Side-chain recognition between a minibinder and an Imm26 family immunity protein

The target is an Imm26 family immunity protein from Sphingomonadaceae, or possibly one domain of it.

Target sequence: MEMLAMDGSSKRKRIKPCRGDLFEFAAGDGRYGYGLIVIPGDVFYAIFFRSLHALRPEAASLAADEIALVGATTDSHFYNGQWTIIARNQPLPAKVPFPNWKVHMGGEMRTVYFEITNSWPMRTDEIDLLDFQFSRSPVGYEEALEAINGLREWDDSFNKLTVAYAMRRETRPRTLLPTSVRGK

Starting binder sequence: MLILLFSYDNDLYTLRIYKDGDHYYVRLTKKPKASIKYILYVIRQIMRVFDKLGIDPEVDLYYE

Structure prediction before any mutation:
């Protein structure tokens, strides 16, 4: 019972992940993984740091860590207490990727970023490269991070969650992202 | 081989849930009348259901 520490309390208060929220979750071996909210929303975009830690590290140590996974997910593990916000307003690492996606809009294929305000006609080199928008459960990111750290076997479904996968799909200049998404 | 497990259709979206081996795929097709914000909320609700089942689906978003 931690009605105060009180990250959201048992009163069914919804935890709304915000940009720059640093969160912690248990790995299967008693260590912890860490992630950061990049774009908030009912479906949010997050990064997951590579290293697992037996004791909670300093934020600066995490900021220096490699980004292993990125992707879209939802707040079910915040709601059930499996993911815990441990710091707020953390800066985004410089190496956060912002992959592009394809959408069918008004009878044509277009290219977008996550949290779309703008779209552009799809380029020929994007047609077979970009995915339609997708999201995975929090469990998917937990399991992929465990696999990266040798705690379970790699599954092909984790391929789409890697930072390398996202970087290959960053096909548009970041100057097209709103400043509020890229940072201040 | 994809096996259709569930299908639901209304004015705002079509929802289909498939299984292929050990993997679950959810196709959510937004209809023009729906706002994208509402569709993202629907994805959130779908994920809550799968989380209770201990299942990690791939939820794909399409536009009609």
């Amino acid at each position: 019972m931690e009605m105060l520490a009180m990250d959201g309390s048992s009163k069914r208060k919804r935890i709304k992940p915000c940009r720059g929220d640093l969160f912690e979750f248990a790995a299967g071996d008693g260590r912890y993984g860490y992630g950061l909210i990049v774009i908030p929303g009912d479906v949010f975009y997050a990064i997951f740091f590579r290293s697992l830690h037996a004791l909670r590290p300093e934020a600066a140590s995490l900021a220096a860590d490699e980004i292993a996974l990125v992707g879209a997910t939802t707040d079910s593990h915040f709601y059930n207490g499996q993911w815990t916000i441990i710091a707020r307003n953390q800066p985004l690492p410089a190496k956060v990727p912002f992959p592009n996606w394809k959408v069918h809009m008004g009878g044509e294929m277009r290219t977008v970023y996550f949290e779309i305000t703008n779209s552009w006609p799809m380029r020929t080199d994007e047609i077979d490269l970009l995915d339609f928008q997708f999201s995975r459960s929090p469990v998917g990111y937990e399991e992929a991070l465990e696999a990266i750290n040798g705690l379970r076997e790699w599954d092909d479904s984790f391929n789409k969650l890697t930072v390398a996968y996202a970087m290959r799909r960053e096909t548009r200049p970041r100057t097209l992202l709103p400043t509020s998404v890229r940072g201040k | 081989m994809l096996i259709l497990l569930f299908s639901y259709d209304n004015d705002l979206y079509t929802l289909r849930i498939y299984k292929d081996g050990d993997h679950y795929y959810v196709r959510l097709t937004k209809k023009p009348k729906a706002s994208i914000k509402y569709i993202l909320y629907v994805i959130r609700q779908i994920m809550r259901v799968f989380d209770k089942l201990g299942i990690d689906p791939e939820v794909d978003l399409y536009y009609e």

All structures and effects described here are computed predictions of the binding interface, not measurements.

The first step puts valine in place of Ile55 and leucine in place of Asp56 in a binder loop. Ile55 grazes the target's Ser137, while Asp56 forms a salt bridge with Arg136, hydrogen-bonds to Ser137 and lies against Gly140. The computed interface is far worse than that of the reference, meaning the best design so far, here the starting binder. The variant cannot be placed reliably on the target. Losing the carboxylate is a plausible cause, though the mutations are not separated.

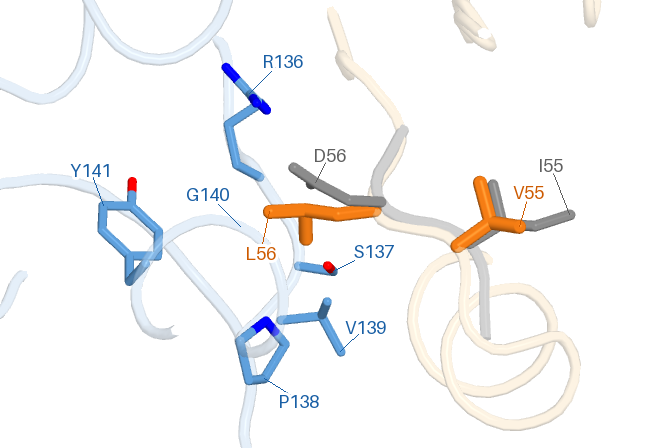
Valine at 55 and leucine at 56, overlaid on the earlier pose near target Arg136, Ser137 and Gly140, with old side chains gray, new ones orange and target residues blue. These views use one predicted model apiece and draw its polar contacts as dashes; the text counts only contacts that most of the models share.

Next come phenylalanine in place of Arg44, in the binder's helix, and valine in place of Asp56. Arg44 pairs with target Asp75 and touches Asp42, Thr74 and the like-charged Arg14. The mutations are expected to lower affinity sharply. Again no dependable pose emerges, perhaps because hydrophobic groups replace both partners of the target's Asp75 and Arg136.

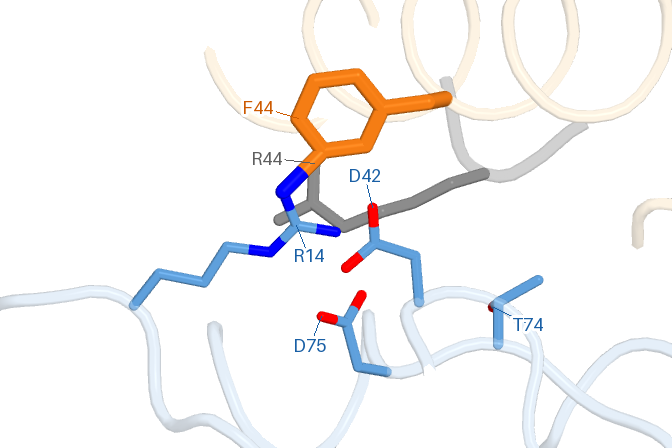
Phenylalanine in place of Arg44, near target Arg14, Asp42, Thr74 and Asp75.

The third step combines methionine in place of His23, a strand residue at the fringe of target Asp155 and Ser157, with threonine in place of Arg44. The modelled bond with the target is much weaker than in the reference, and the pose is uncertain. Asp56 is intact this time, which casts suspicion on the lost Arg44 salt bridge, although position 23 may contribute.

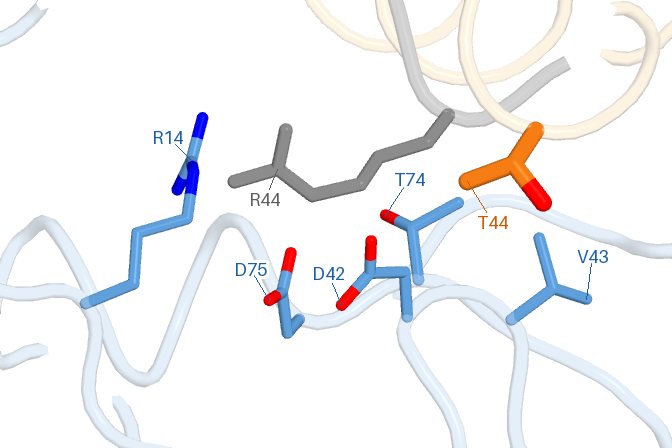
Threonine in place of Arg44, near target Asp42, Thr74 and Asp75.

Tyrosine in place of Leu40 is evaluated with lysine in place of Gln45, both in the helix. Leu40 rests against target Val43, and Gln45 has no lasting partner. The result is predicted to be a tighter binder and becomes the reference. Tyr40 keeps Val43, reaches Phe114, and hydrogen-bonds to the Phe114 backbone and to Gln133. Lys45 finds no partner, so the ring and its hydroxyl are the likelier source of the gain.

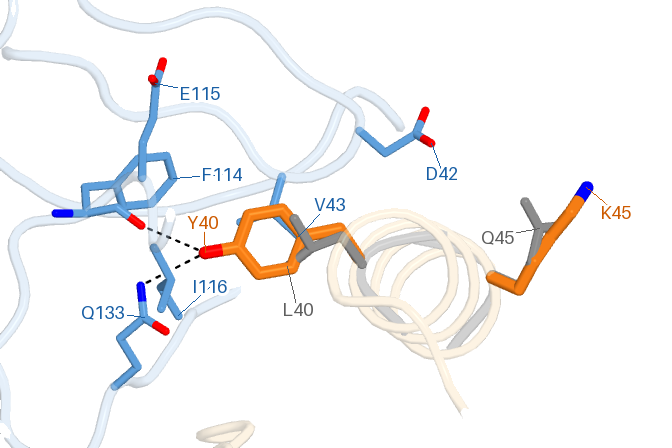
Tyrosine at 40 and lysine at 45, with target Val43, Phe114 and Gln133.

The fifth step places leucine in place of Ile43, which meets the target's Val43, and isoleucine in place of Tyr63, which lies on target Val103, Met105 and Ile116 from the binder's last strand. The predicted interface is much poorer than the reference's. Yet both new residues keep those neighbours, Leu43 adds Ser135, and Ile63 adds backbone hydrogen bonds with His104 and Met105. The contacts do not explain the loss.

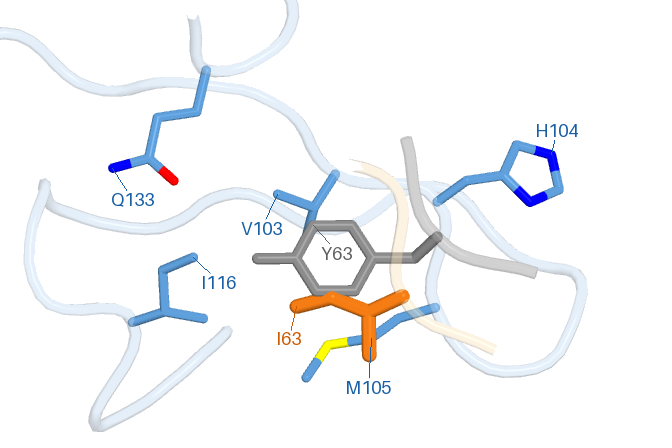
Isoleucine in place of Tyr63, near target Val103, His104, Met105 and Ile116.

Tryptophan in place of Tyr40 comes with threonine in place of Val59. Tyr40 bonds to target Phe114 and Gln133, and Val59 pairs backbone to backbone with Ser135. Affinity is expected to fall steeply. Thr59 preserves the pairing, and Trp40 touches Val43, Phe114 and Glu115 but makes neither of tyrosine's hydrogen bonds. A larger ring may be a poor substitute for a well-placed hydroxyl, though threonine could share the blame.

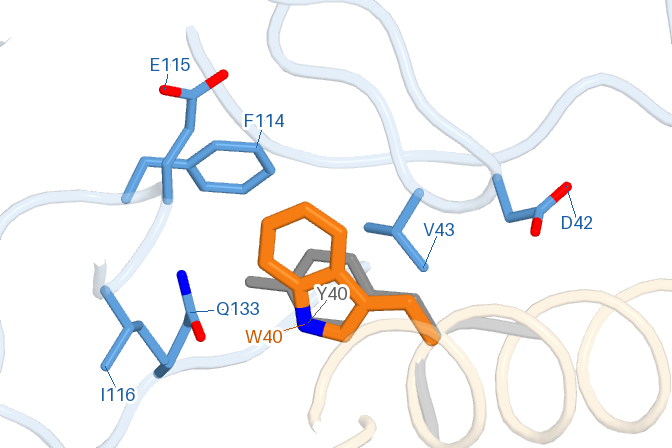
Tryptophan in place of Tyr40, near target Val43, Phe114, Glu115 and Gln133.

The seventh step is tyrosine in place of Met47, a helix residue nestled against target Thr74, Ser135, Arg136 and Ser137. Computed binding is far weaker than in the reference. Tyr47 keeps all these neighbours and adds hydrogen bonds to Ser135 and the Arg136 backbone, while binder Asp56 shifts from Gly140 to Val139. The long, rigid side chain may crowd the site at a cost the new bonds cannot repay.

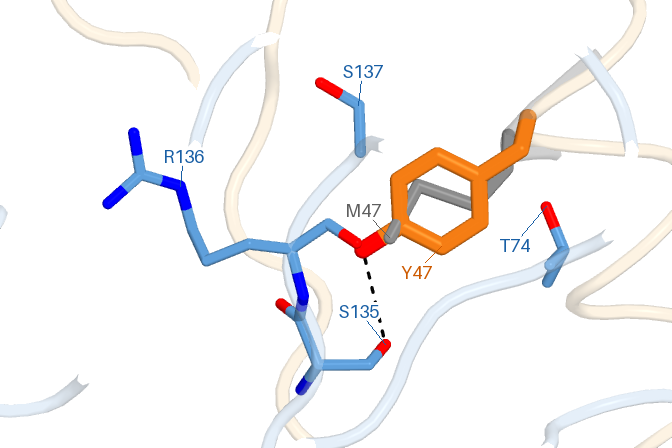
Tyrosine in place of Met47, beside target Thr74 and Ser135 to Ser137.

Histidine in place of Asp60 alters a strand residue that only skims target Gln133 and Phe134. The variant is modelled as about as tight a binder as the reference, which stands. His60 settles against Phe134, and binder Glu58 gains a salt bridge with Arg136, but Tyr40 loses its packing with Phe114. These changes may offset one another.

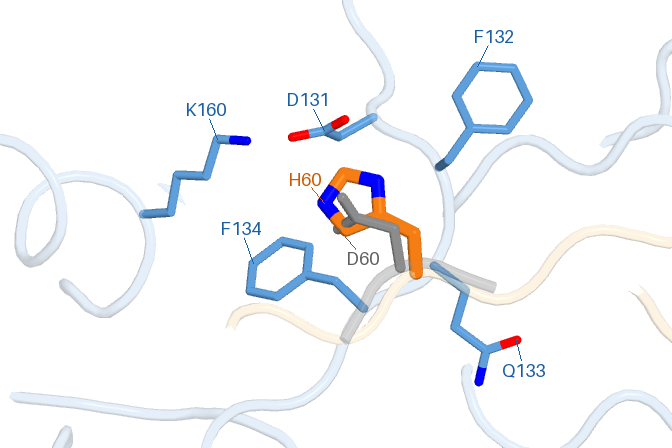
Histidine in place of Asp60, near target Gln133 and Phe134.

Next are lysine in place of Tyr41, which brushes target Asp42 from the helix, and glutamine in place of Tyr62, which lies against Phe132 from the last strand. The computed interface is about equal to the reference's, and neither mutation is kept. Each new residue has the same partner as before, although Tyr40 again slips off Phe114. Neither position appears to need an aromatic ring.

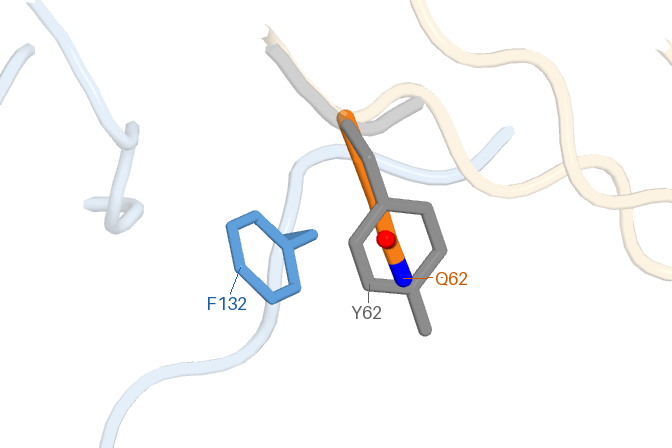
Glutamine in place of Tyr62, beside target Phe132.

The tenth step returns to that light contact with Asp42, with leucine in place of Tyr41. It is expected to leave affinity essentially intact and is not retained. Leu41 meets Asp42 more fully, while the packing of Tyr40 with Phe114 lapses. A hydrocarbon has little to offer a carboxylate, and the position seems permissive.

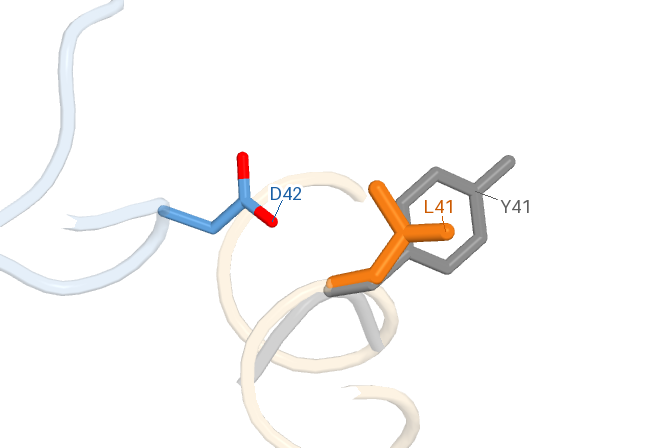
Leucine in place of Tyr41, beside target Asp42.

Histidine in place of Met47 revisits the site formed by target Thr74 and Ser135 to Ser137. The predicted bond with the target is stronger, and this variant becomes the reference. His47 keeps methionine's neighbours and hydrogen-bonds to both serines. Binder Asp56 gives up a hydrogen bond to Ser137 but lies closer against Arg136, and Tyr40 no longer rests on Phe114. Since tyrosine also forms bonds here, histidine's advantage probably lies in offering polar atoms on a smaller ring.

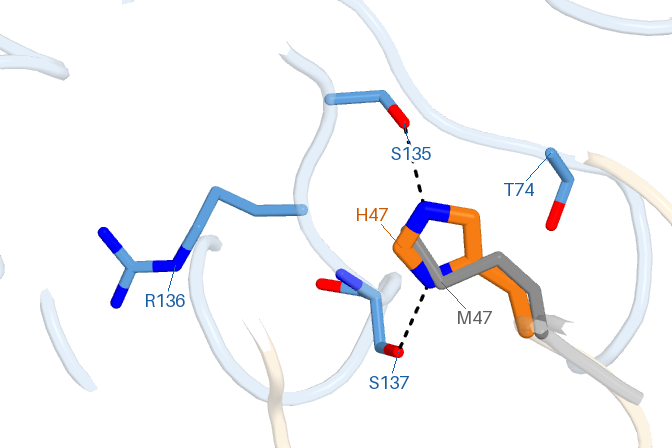
Histidine in place of Met47, beside target Thr74 and Ser135 to Ser137.

The twelfth step evaluates asparagine in place of Arg44 and glutamate in place of Asp56, the salt-bridge partners of target Asp75 and Arg136. The result is predicted to be a much looser binder. Asn44 hydrogen-bonds to Asp75 and the Asp42 backbone but carries no charge. Glu56 keeps its salt bridge yet leaves Val139 and Gly140, and binder His47 loses its bonds to Ser137. Either mutation could be responsible.

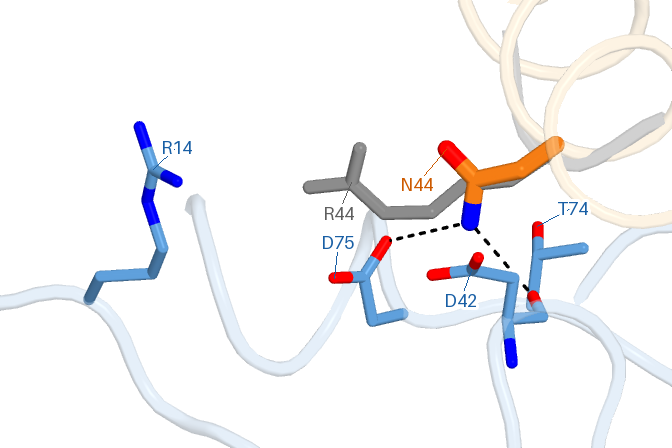
Asparagine in place of Arg44, near target Asp42, Thr74 and Asp75.

Histidine in place of Asp51 changes a helix residue that touches target Ser76 and hydrogen-bonds to His77. The modelled interface is on a par with the reference, which is kept. His51 stays against Ser76 and bonds to Asn80 instead. Binder His47 loses its bonds to Ser137 as Asp56 gains bonds to Ser137 and Gly140, so one polar arrangement seemingly replaces another of similar worth.

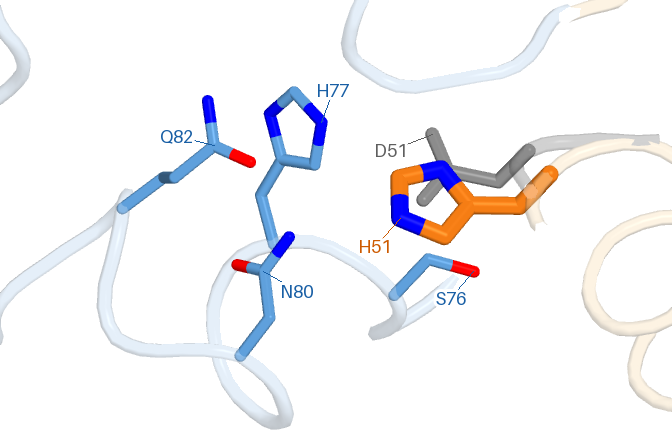
Histidine in place of Asp51, near target Ser76, His77 and Asn80.

Alanine in place of Asp56 is paired with arginine in place of Tyr63. Asp56 contacts target Arg136, Ser137, Val139 and Gly140, and Tyr63 covers Val103 and Ile116. A large drop in affinity is expected. Ala56 makes only a backbone hydrogen bond to Arg136, and Arg63 retains only Ile116. Removing a salt bridge and bringing a charge to a hydrophobic patch could both be costly.

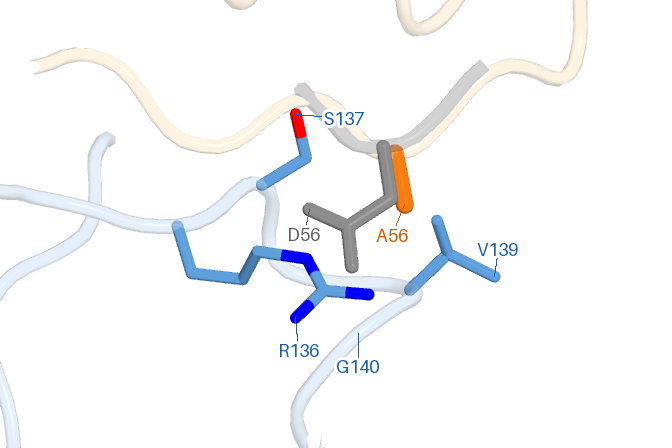
Alanine in place of Asp56, near target Arg136, Ser137, Val139 and Gly140.

The fifteenth step is glutamate in place of Tyr38, a helix residue with no persistent target contact. Predicted binding is about as strong as in the reference, which remains unchanged. Glu38 is also out of contact, which probably explains why so large a chemical change matters so little.

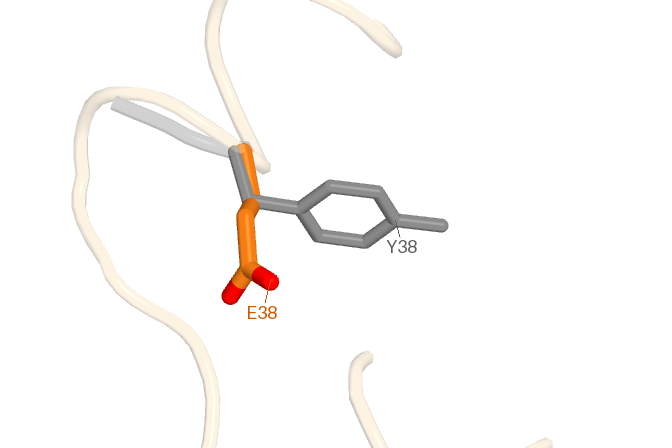
Glutamate in place of Tyr38, with no target residue near enough to draw.

Tryptophan in place of Asp56 is evaluated with methionine in place of Glu58. Asp56 pairs with target Arg136, while Glu58 pairs with Lys160 and touches Phe134 and Arg136. The computed result is a far looser binder. Trp56 lies against Ser137 and Val139, and Met58 keeps Phe134 and Arg136, but both salt bridges vanish, as do the bonds from binder His47 to Ser137. Nonpolar contact apparently cannot replace this charge pairing.

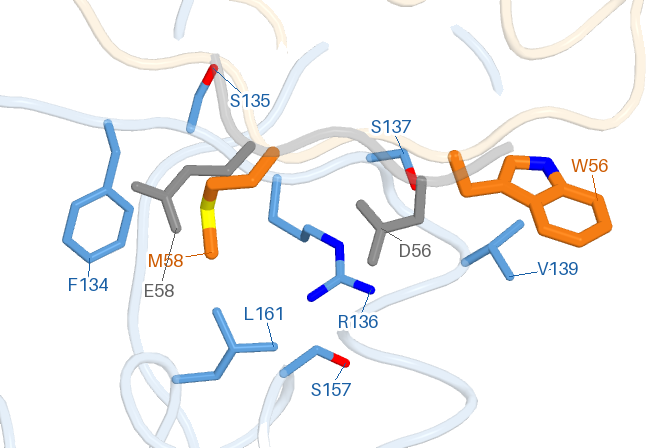
Tryptophan at 56 and methionine at 58, near target Phe134, Arg136, Ser137 and Val139.

The next step joins histidine in place of Asp51, the partner of target Ser76 and His77, with glutamate in place of Asp56, the partner of Arg136. The predicted interface is far worse than the reference's. His51 again bonds to Asn80, and His47 again loses its bonds to Ser137. Because His51 alone is neutral, glutamate is implicated, at least in this combination. It retains aspartate's contacts, so these offer no explanation; the extra methylene may strain the loop.

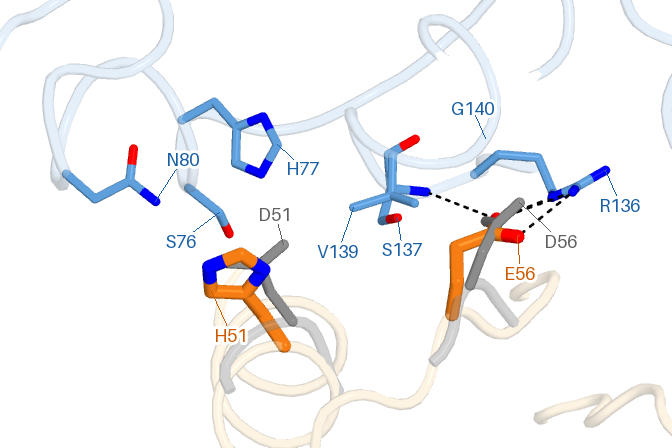
Histidine at 51 and glutamate at 56, with target Ser76, His77, Asn80, Arg136 and Ser137.

The eighteenth step brings valine in place of Pro57 and isoleucine in place of Asp60. Pro57, in the loop, skims target Ser135 to Ser137, and Asp60 skims Gln133 and Phe134. The mutations are expected to raise affinity, and both are kept. Val57 hydrogen-bonds through its backbone to Ser137, while Ile60 remains peripheral. Binder Asp51 gains a bond to Asn80; His47 and Asp56 release the Ser137 backbone, and Asp56 nears the like-charged Glu143. Valine supplies the amide hydrogen that proline lacks, plausibly extending the strand pairing, though its effect is not isolated.

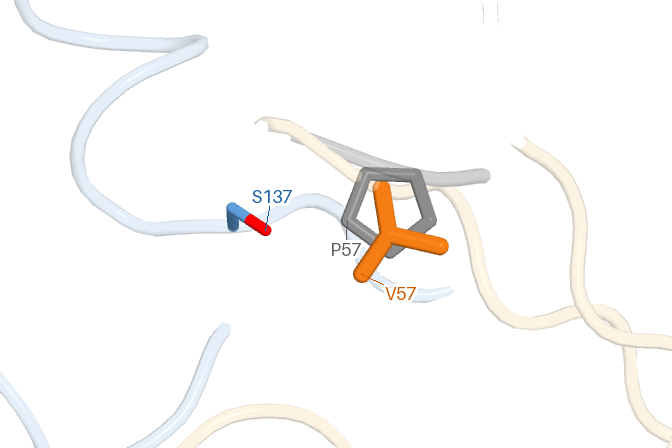
Valine in place of Pro57, beside target Ser137.

This last variant is the best overall, predicted with a confident interface to bind far better than the starting design. It carries Tyr40, Lys45, His47, Val57 and Ile60.

Final binder sequence: MLILLFSYDNDLYTLRIYKDGDHYYVRLTKKPKASIKYIYYVIRKIHRVFDKLGIDVEVILYYE

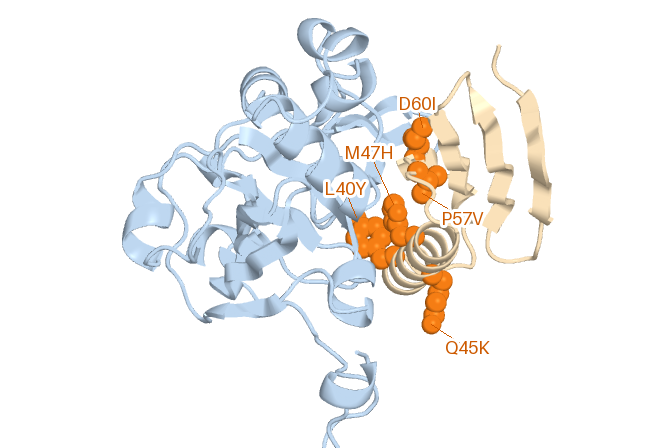
The final complex, with the target pale blue, the binder pale orange and side chains that differ from the start as orange spheres.

The predictions favor a binder whose backbone at positions 57, 59 and 61 pairs with the target's Ser137, Ser135 and Gln133, with a residue other than proline at 57. On the binder's helix they favor tyrosine at 40, bonding to target Phe114 and Gln133, and a compact polar ring at 47, where histidine engages both serines. They also favor arginine at 44 for target Asp75 and aspartate at 56 for Arg136: every variant altering either fares much worse, though each carries a second mutation. On thinner evidence, they favor keeping binder Glu58 opposite target Lys160, and Tyr63 over Val103, Met105 and Ile116.

Binder positions 38, 41, 51, 60 and 62 tolerate the replacements tried. The models argue against uncharged substitutes for the salt-bridging residues, a longer acid at 56, tyrosine at 47 and probably tryptophan at 40, even where such changes add contacts.